# A minibinder against a bacterial DUF4437 domain-containing protein

The target is a DUF4437 domain-containing protein from bacteria.

Target sequence: MRIGWKTSIAVAAAFAVGIAGGITYAKTKLEYVLVPAGSAKFAPVDPKNPGGIQMAVLSGDPRTGPVAFLLKLPKGPAPIHWHSSDYYAFTVEGNTKHWLPGKDAEAKSNPPGTFWFQPGGPTGPHGDECLSDSCVIFIQMPGKFDFTAVADKAPAKK

Starting binder: MTQEEEASNIKFAIYFLALYEEEDEPTRAEKAEILARIKRFVEKYGHTEYAKELIEDAKEYLG

Backbone model:
Amino acid sequence: MRIGWKTSIAVAAAFAVGIAGGITYAKTKLEYVLVPAGSAKFAPVDPKNPGGIQMAVLSGDPRTGPVAFLLKLPKGPAPIHWHSSDYYAFTVEGNTKHWLPGKDAEAKSNPPGTFWFQPGGPTGPHGDECLSDSCVIFIQMPGKFDFTAVADKAPAKK
Amino acid sequence: MTQEEEASNIKFAIYFLALYEEEDEPTRAEKAEILARIKRFVEKYGHTEYAKELIEDAKEYLG
């Protein structure tokens, strides 16, 4: 299943008018979308790990943003990482854990309905874990969806 | 950003683009941009083990 159903930006982003000025139309206007409960179409984000994290795009375009999507996580931790975009998140299903560097021991279980906001960029590294058999997180990013792992030499201690 | 971190970002872009099945113009443009990023990565760091992995992954997943 393709993650990104919206595969093109129909309008000129850096634009054909050029000399007339710097108006850039970077993305298509978002439209009404309804995804019935249980019908989201998940696919693995890493083809080398089909049993790992899965993604279902709900609205927008993850290649450019803005985008709203679900992540489905298997039980266990994810590497410390950051995204270029800020994001807003809710736990939809399961018990998640989200922490800033050095704070994993203090992080609480986040049951369904828990909200958090994570600043983007290299100054916003964070950890994630699914404490239940699986977890589903809703995420909205104003920008594109990407992933940068933080070097593996300083994970949080027990 | 360290070399390892930069490589992880490029690697994610390779894997994420590989999820798209269509050969449309936005997908072709993104392939070209990823290949250009790998070239710049090699120019910056040399033919490190990270650079080698990026080249191999691009061949495997992007053709």

All structures here are computed, and every statement about binding is a prediction drawn from a modeled interface, not a measurement.

## Around target Arg63

The first variant is p.Glu5Leu/p.Tyr20Phe. In the starting binder, Glu5 of helix 1 rests on target Val150, and the loop residue Tyr20 lies against target Arg63. Predicted affinity is essentially unchanged, so the starting design remains the current lead. Leu5 reaches target Ala149, Val150 and Ala151, and Phe20 meets Val57, Pro62 and Arg63. However, the binder shifts and its Ser8 and Asn9 rearrange or lose backbone hydrogen bonds to the target, which may offset the added packing.

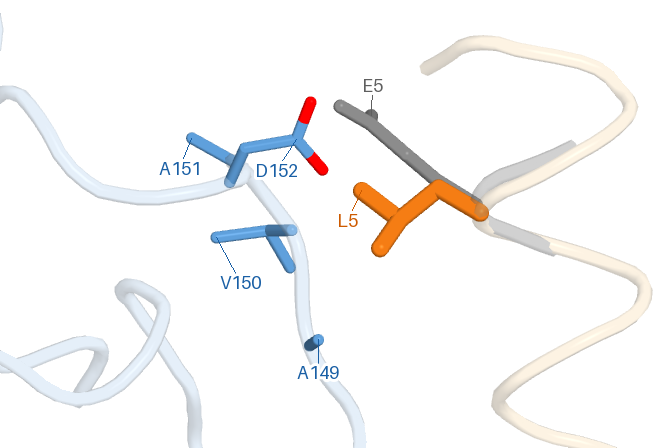
The p.Glu5Leu edit near target Ala149 to Asp152, with the old binder overlaid on the new pose, the old side chain gray, the new one orange and target residues blue. In every panel, a dashed line is a polar contact in that particular model; the description keeps to bonds found in a majority of the models.

In p.Tyr20Arg/p.Asp57Gln, the edits replace the ring beside target Arg63 and a helix 3 acid that pairs with target Lys48. The result is a large predicted loss. No reliable binding arrangement emerges, so new contacts cannot be read. Placing an arginine next to Arg63 and removing a salt bridge could each contribute.

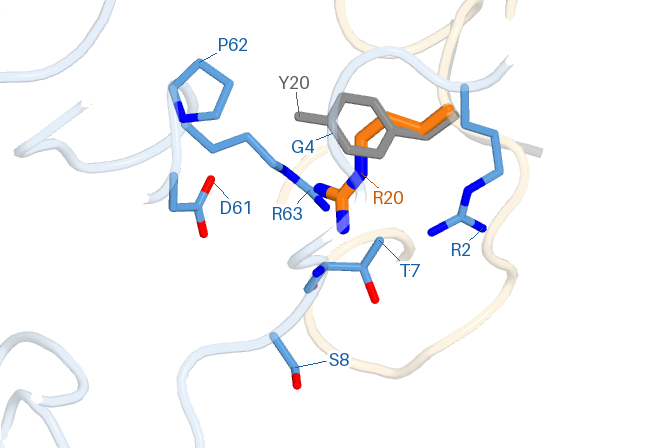
The p.Tyr20Arg edit, overlaid on the earlier pose, near target Asp61, Pro62 and Arg63.

Binder Pro26, in helix 2, hydrogen-bonds through its backbone to target Arg63. Changing it with p.Pro26Val is predicted to impair binding. The model cannot place this variant with confidence; proline's rigidity may help hold the backbone in position for that bond.

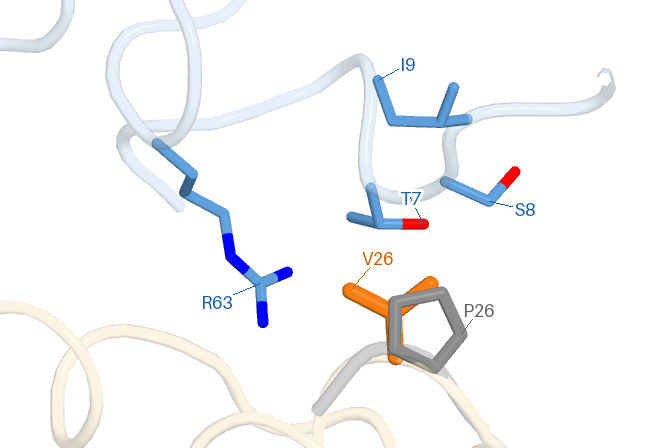
The p.Pro26Val edit, overlaid on the earlier pose, near target Thr7, Ser8, Ile9 and Arg63.

Both edits of p.Glu30Leu/p.Lys39Asp fall in helix 2, where Glu30 forms a salt bridge with target Arg63 and Lys39 has no consistent partner. Predicted affinity increases, and this variant becomes the current lead. Leu30 lies against Arg63, plausibly using its nonpolar stem, while Asp39 also lacks a partner. The binder moves too, settling its Asn9 against target Thr148 and Ala149. Neither edit can be credited alone.

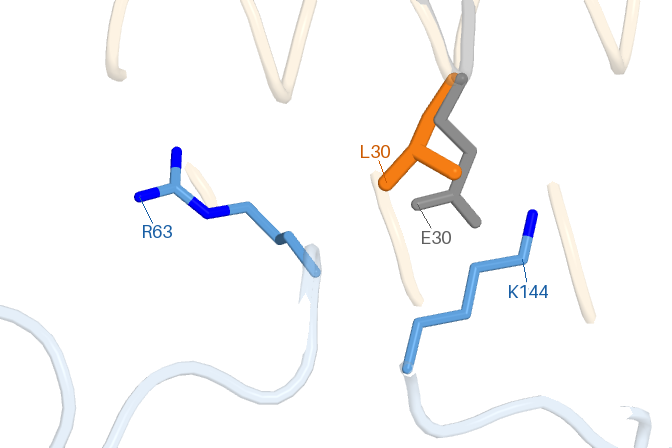
The p.Glu30Leu edit near target Arg63 and Lys144, with the old binder overlaid on the new pose.

## The rim of the interface

Next, p.Glu5Leu returns by itself, at a position where the glutamate now touches target Ala151. It brings a predicted gain and is carried forward. Leu5 spans target Ala149, Val150 and Ala151, and binder Met1 picks up Val150. Leucine probably suits this nonpolar stretch better than a charged group does, though its earlier neutral showing suggests that the benefit depends on the pose or the accompanying edits.

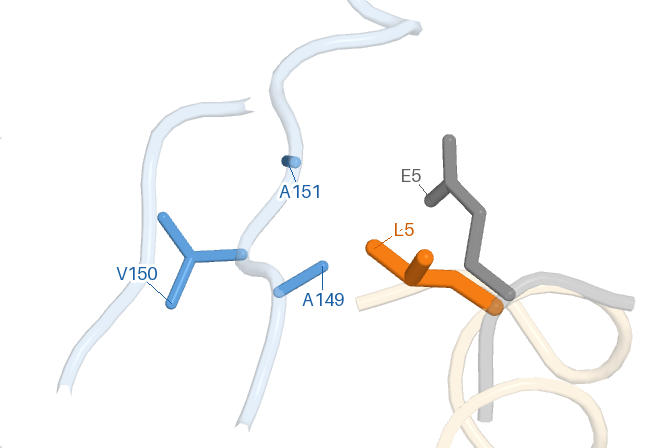
The p.Glu5Leu edit beside target Ala149, Val150 and Ala151.

The variant p.His47Tyr alters a binder loop residue with no regular target contact. Predicted binding stays about level, and the current lead is kept. The tyrosine finds no partner either, consistent with a position outside the interface.

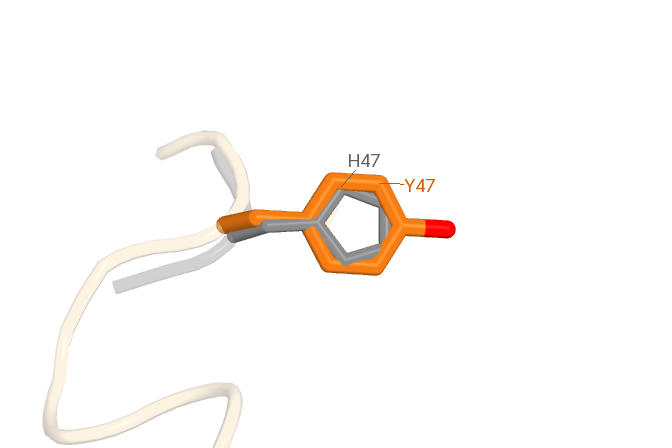
The p.His47Tyr edit, with no target residue near enough to be drawn.

With p.Glu33Leu/p.Tyr61Arg, the edits reach the target's lysines: binder Glu33 pairs with Lys144, while Tyr61 of helix 3 leans on Lys48 and hydrogen-bonds to it. Predicted affinity decreases sharply. Neither new side chain holds on to the target. Leucine cannot form a salt bridge and arginine may be repelled by Lys48, but their shares of the loss are unknown.

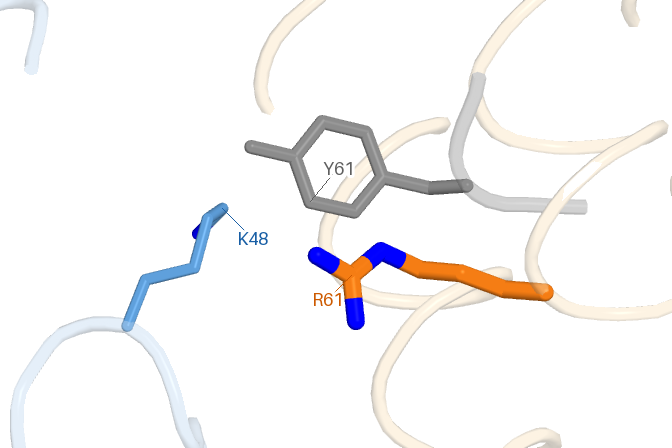
The p.Tyr61Arg edit beside target Lys48.

## The aromatic core and its acidic flank

Binder Phe16, in helix 1, sits against target Met55, Pro62 and Phe145, and Thr27 hydrogen-bonds to target Arg63. Editing both, as p.Phe16Gln/p.Thr27Ser, gives a predicted loss. Ser27 preserves the hydrogen bond, whereas Gln16 retains only Phe145. A polar amide in this hydrophobic patch is the likelier cause, although the edits are not separated.

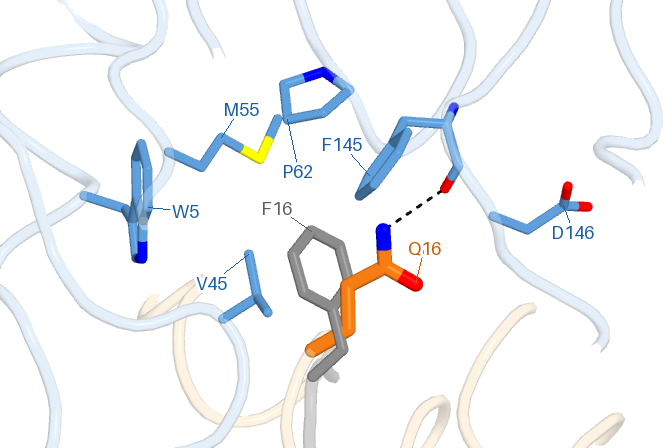
The p.Phe16Gln edit among target Val45, Met55, Pro62 and Phe145.

The variant p.Asp24Glu/p.Glu33Met changes the binder's loop acid that pairs with target Arg63 and its helix 2 acid that pairs with Lys144. It is predicted to impair binding severely. The modeled complex is too uncertain to show contacts. Methionine lacks the charge for Lys144, and the longer glutamate might fit Arg63 poorly.

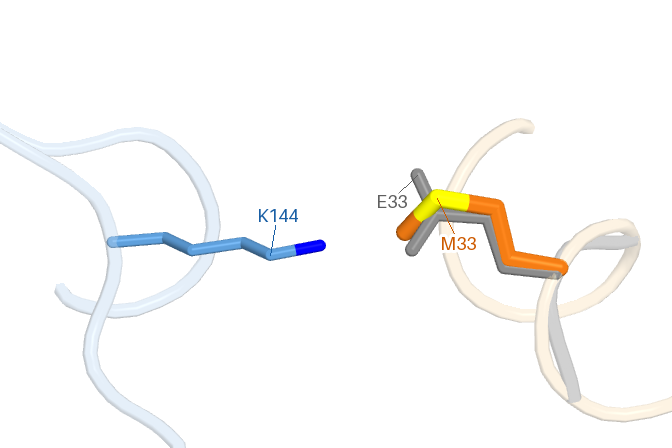
The p.Glu33Met edit, overlaid on the earlier pose, beside target Lys144.

A single edit, p.Phe16Val, puts a small branched side chain where the ring meets target Met55, Pro62 and Phe145. A large predicted loss follows. Val16 touches only Phe145, and fresh contacts elsewhere, including a salt bridge from binder Asp57 to target Lys48, do not compensate. Being hydrophobic seems insufficient here without the size and shape to span the patch.

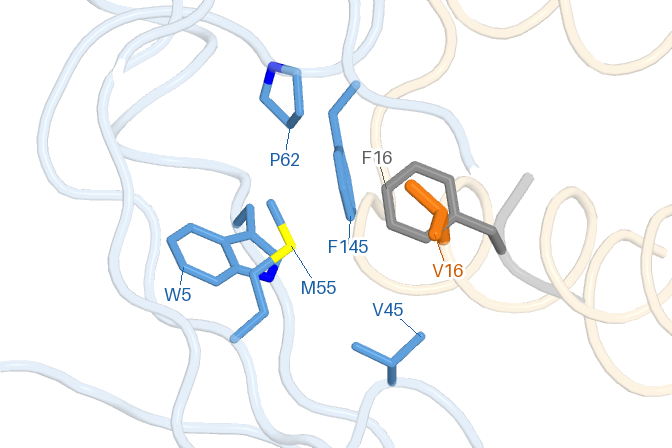
The p.Phe16Val edit among target Val45, Met55, Pro62 and Phe145.

One helical turn away, binder Phe12 nestles among target Val45, Asp46, Phe145 and Phe147. Adding a hydroxyl with p.Phe12Tyr makes predicted affinity decrease steeply. Tyr12 keeps only Phe147, and binder Glu4 ends up near the like-charged target Asp152. The site may have neither room nor a partner for the hydroxyl.

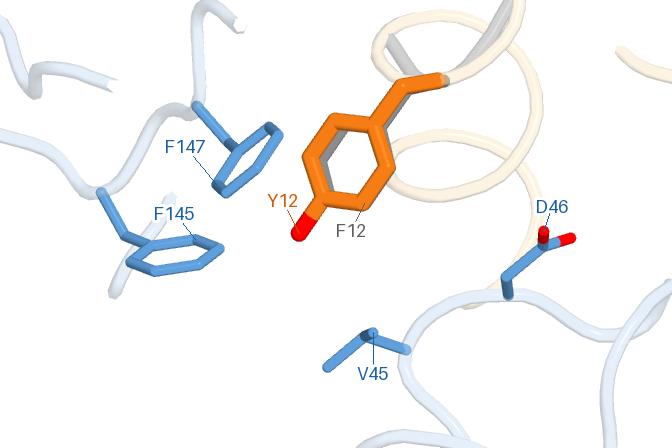
The p.Phe12Tyr edit among target Val45, Asp46, Phe145 and Phe147.

The edit p.Asp24Tyr exchanges the acid paired with target Arg63 for an aromatic ring. The predicted loss is large. Tyr24 does lie against Arg63, but the salt bridge is gone and binder Pro26 loses its contact with that arginine. A short acid appears to serve this position better than bulk.

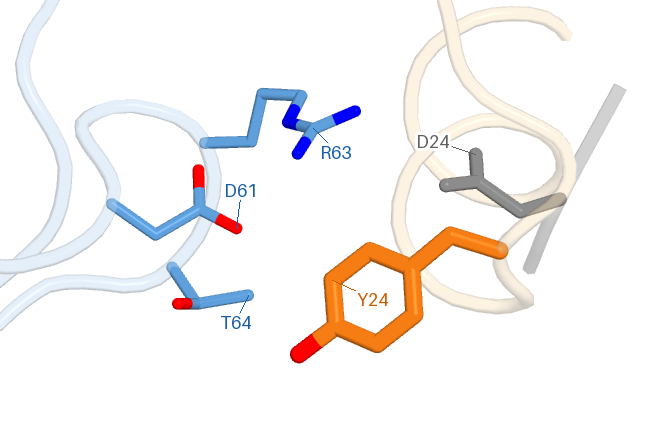
The p.Asp24Tyr edit near target Asp61, Arg63 and Thr64.

In p.Glu22Trp/p.Glu33Asp, binder Glu22 starts out only grazing target Arg63, while Glu33 has its salt bridge to Lys144. Predicted affinity decreases. Trp22 meets target Ala12, outside the main site, and Asp33 has no lasting contact. Aspartate may be too short to reach Lys144, though the tryptophan could also be responsible.

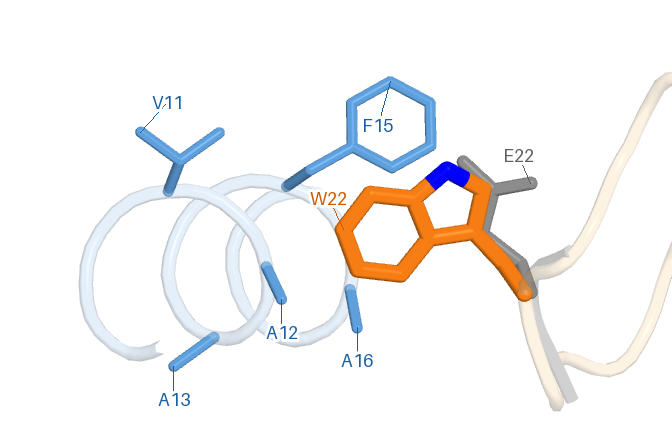
The p.Glu22Trp edit near target Val11, Ala12, Ala13 and Phe15, with the old binder overlaid on the new pose.

The pair p.Asn9Ser/p.Phe16Tyr lies in helix 1. Asn9 touches target Thr148 and Ala149 and hydrogen-bonds to the Ala149 backbone, and Phe16 covers Met55, Pro62 and Phe145. Together the edits are predicted to impair binding greatly. Ser9 keeps the hydrogen bond but no longer packs against Ala149, while Tyr16 trades Met55 and Pro62 for Val45. Looser packing at either position could account for this.

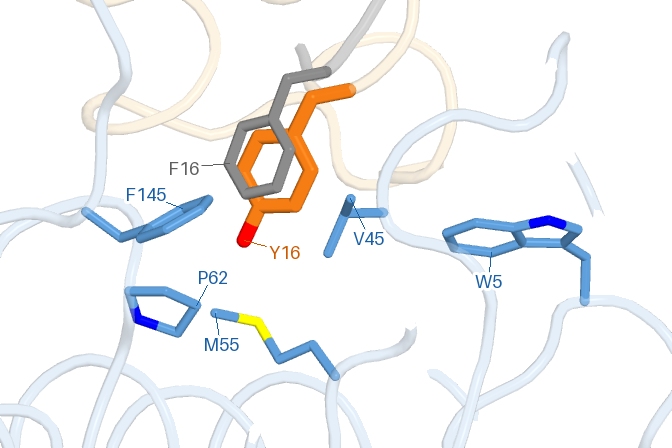
The p.Phe16Tyr edit among target Val45, Met55, Pro62 and Phe145.

With p.Phe12Met, a flexible chain replaces the ring held by target Val45, Asp46, Phe145 and Phe147. This variant shows a predicted loss. Like tyrosine, methionine retains only Phe147, although at a smaller cost. Both results suggest that the site fits phenylalanine's shape closely.

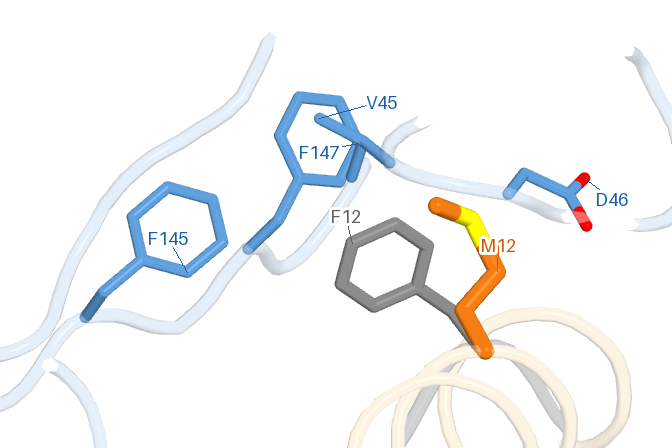
The p.Phe12Met edit among target Val45, Asp46, Phe145 and Phe147.

## The ends of helix 1 and target Lys144

At the far end of helix 1, binder Leu19 touches target Pro47, and the adjacent Tyr20 rests on Pro62 and Arg63. The variant p.Leu19Tyr/p.Tyr20Phe is predicted to improve binding and becomes the current lead. Tyr19 keeps Pro47, adds target Pro44 and hydrogen-bonds to the Pro44 backbone, while Phe20 has the same partners as before. Aromatic rings sit well on prolines, so Tyr19 is the more likely source of the gain, but it is not tested alone.

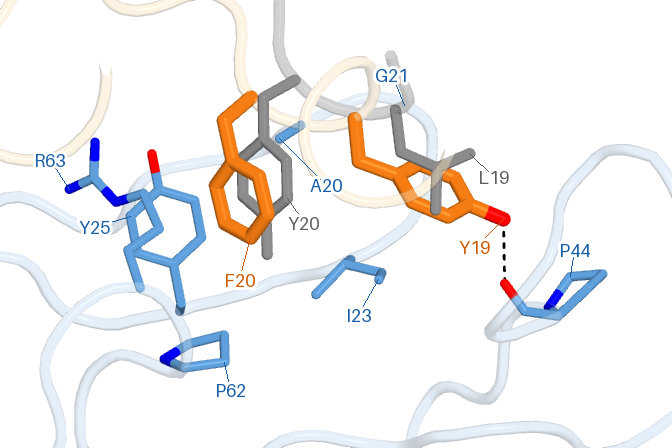
The p.Leu19Tyr/p.Tyr20Phe edits near target Pro44, Pro62 and Arg63.

The variant p.Met1Phe/p.Phe16Tyr changes the binder's first residue, which touches target Val150, along with the ring on Met55, Pro62 and Phe145. Predicted affinity decreases. Phe1 only brushes Val150, Tyr16 keeps just Phe145, and binder Phe12 loses its own hold on Phe145. Tyrosine again gives up Met55 and Pro62, pointing to a poor fit, though Phe1 may contribute.

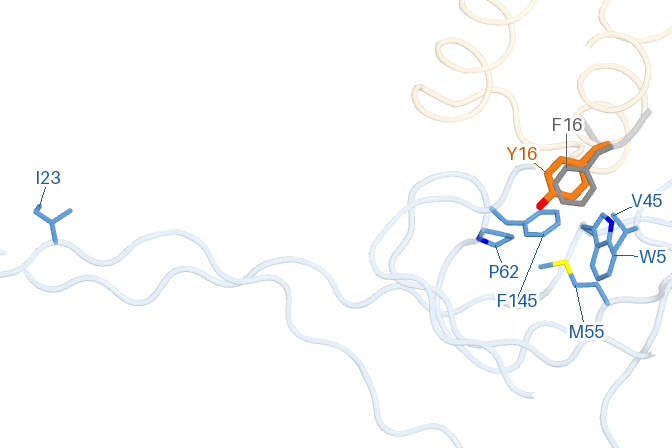
The p.Phe16Tyr edit among target Val45, Met55, Pro62 and Phe145.

On its own, p.Glu33Met tests the binder acid that pairs with target Lys144. The outcome is a predicted loss. Met33 makes only glancing contact with the lysine. Taken with the leucine and aspartate variants, this suggests that the position needs both negative charge and glutamate's reach.

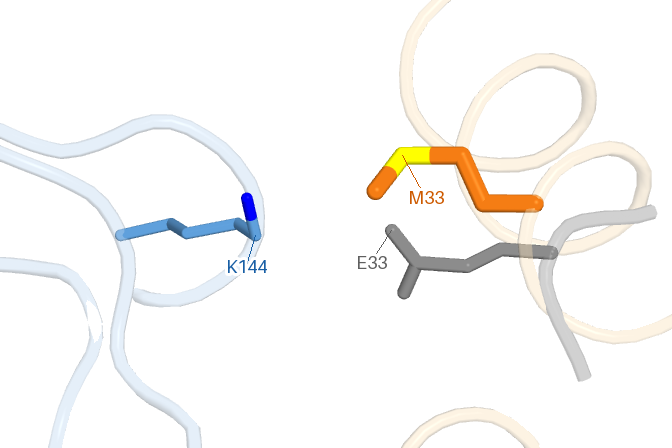
The p.Glu33Met edit beside target Lys144.

## The whole interface

The best design overall carries p.Glu5Leu/p.Leu19Tyr/p.Tyr20Phe/p.Glu30Leu/p.Lys39Asp. It shows a large predicted gain over the start, and its interface is modeled with confidence.

Final binder: MTQELEASNIKFAIYFLAYFEEEDEPTRALKAEILARIDRFVEKYGHTEYAKELIEDAKEYLG

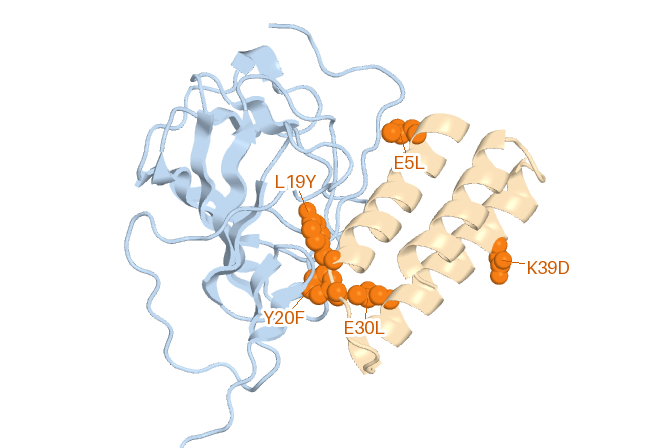
The final complex, with the target pale blue, the binder pale orange and side chains that differ from the start shown as orange spheres.

The predictions favor a hydrophobic core on helix 1, with binder Phe12 against target Val45, Asp46, Phe145 and Phe147, and Phe16 against Met55, Pro62 and Phe145. Toward one end, they favor a leucine at position 5 for the nonpolar stretch around target Val150, with Asn9 bonding to the Ala149 backbone. Toward the other, they favor Tyr19 on target Pro44 and Pro47, paired with Phe20 on Pro62 and Arg63.

Around this core, the favored designs engage the target's basic residues. Arg63 takes a salt bridge from binder Asp24, a hydrogen bond from Thr27 and packing from Pro26 and Leu30. Lys144 pairs with binder Glu33, and Lys48 lies against Tyr15 and Tyr61.

The predictions argue against smaller, more flexible or hydroxyl-bearing replacements for the core phenylalanines, against replacing Pro26 with valine, and against removing the acids at positions 24 and 33. With less certainty, since those edits come in pairs, they also disfavor shortening Glu33 or placing arginine opposite target Arg63 or Lys48.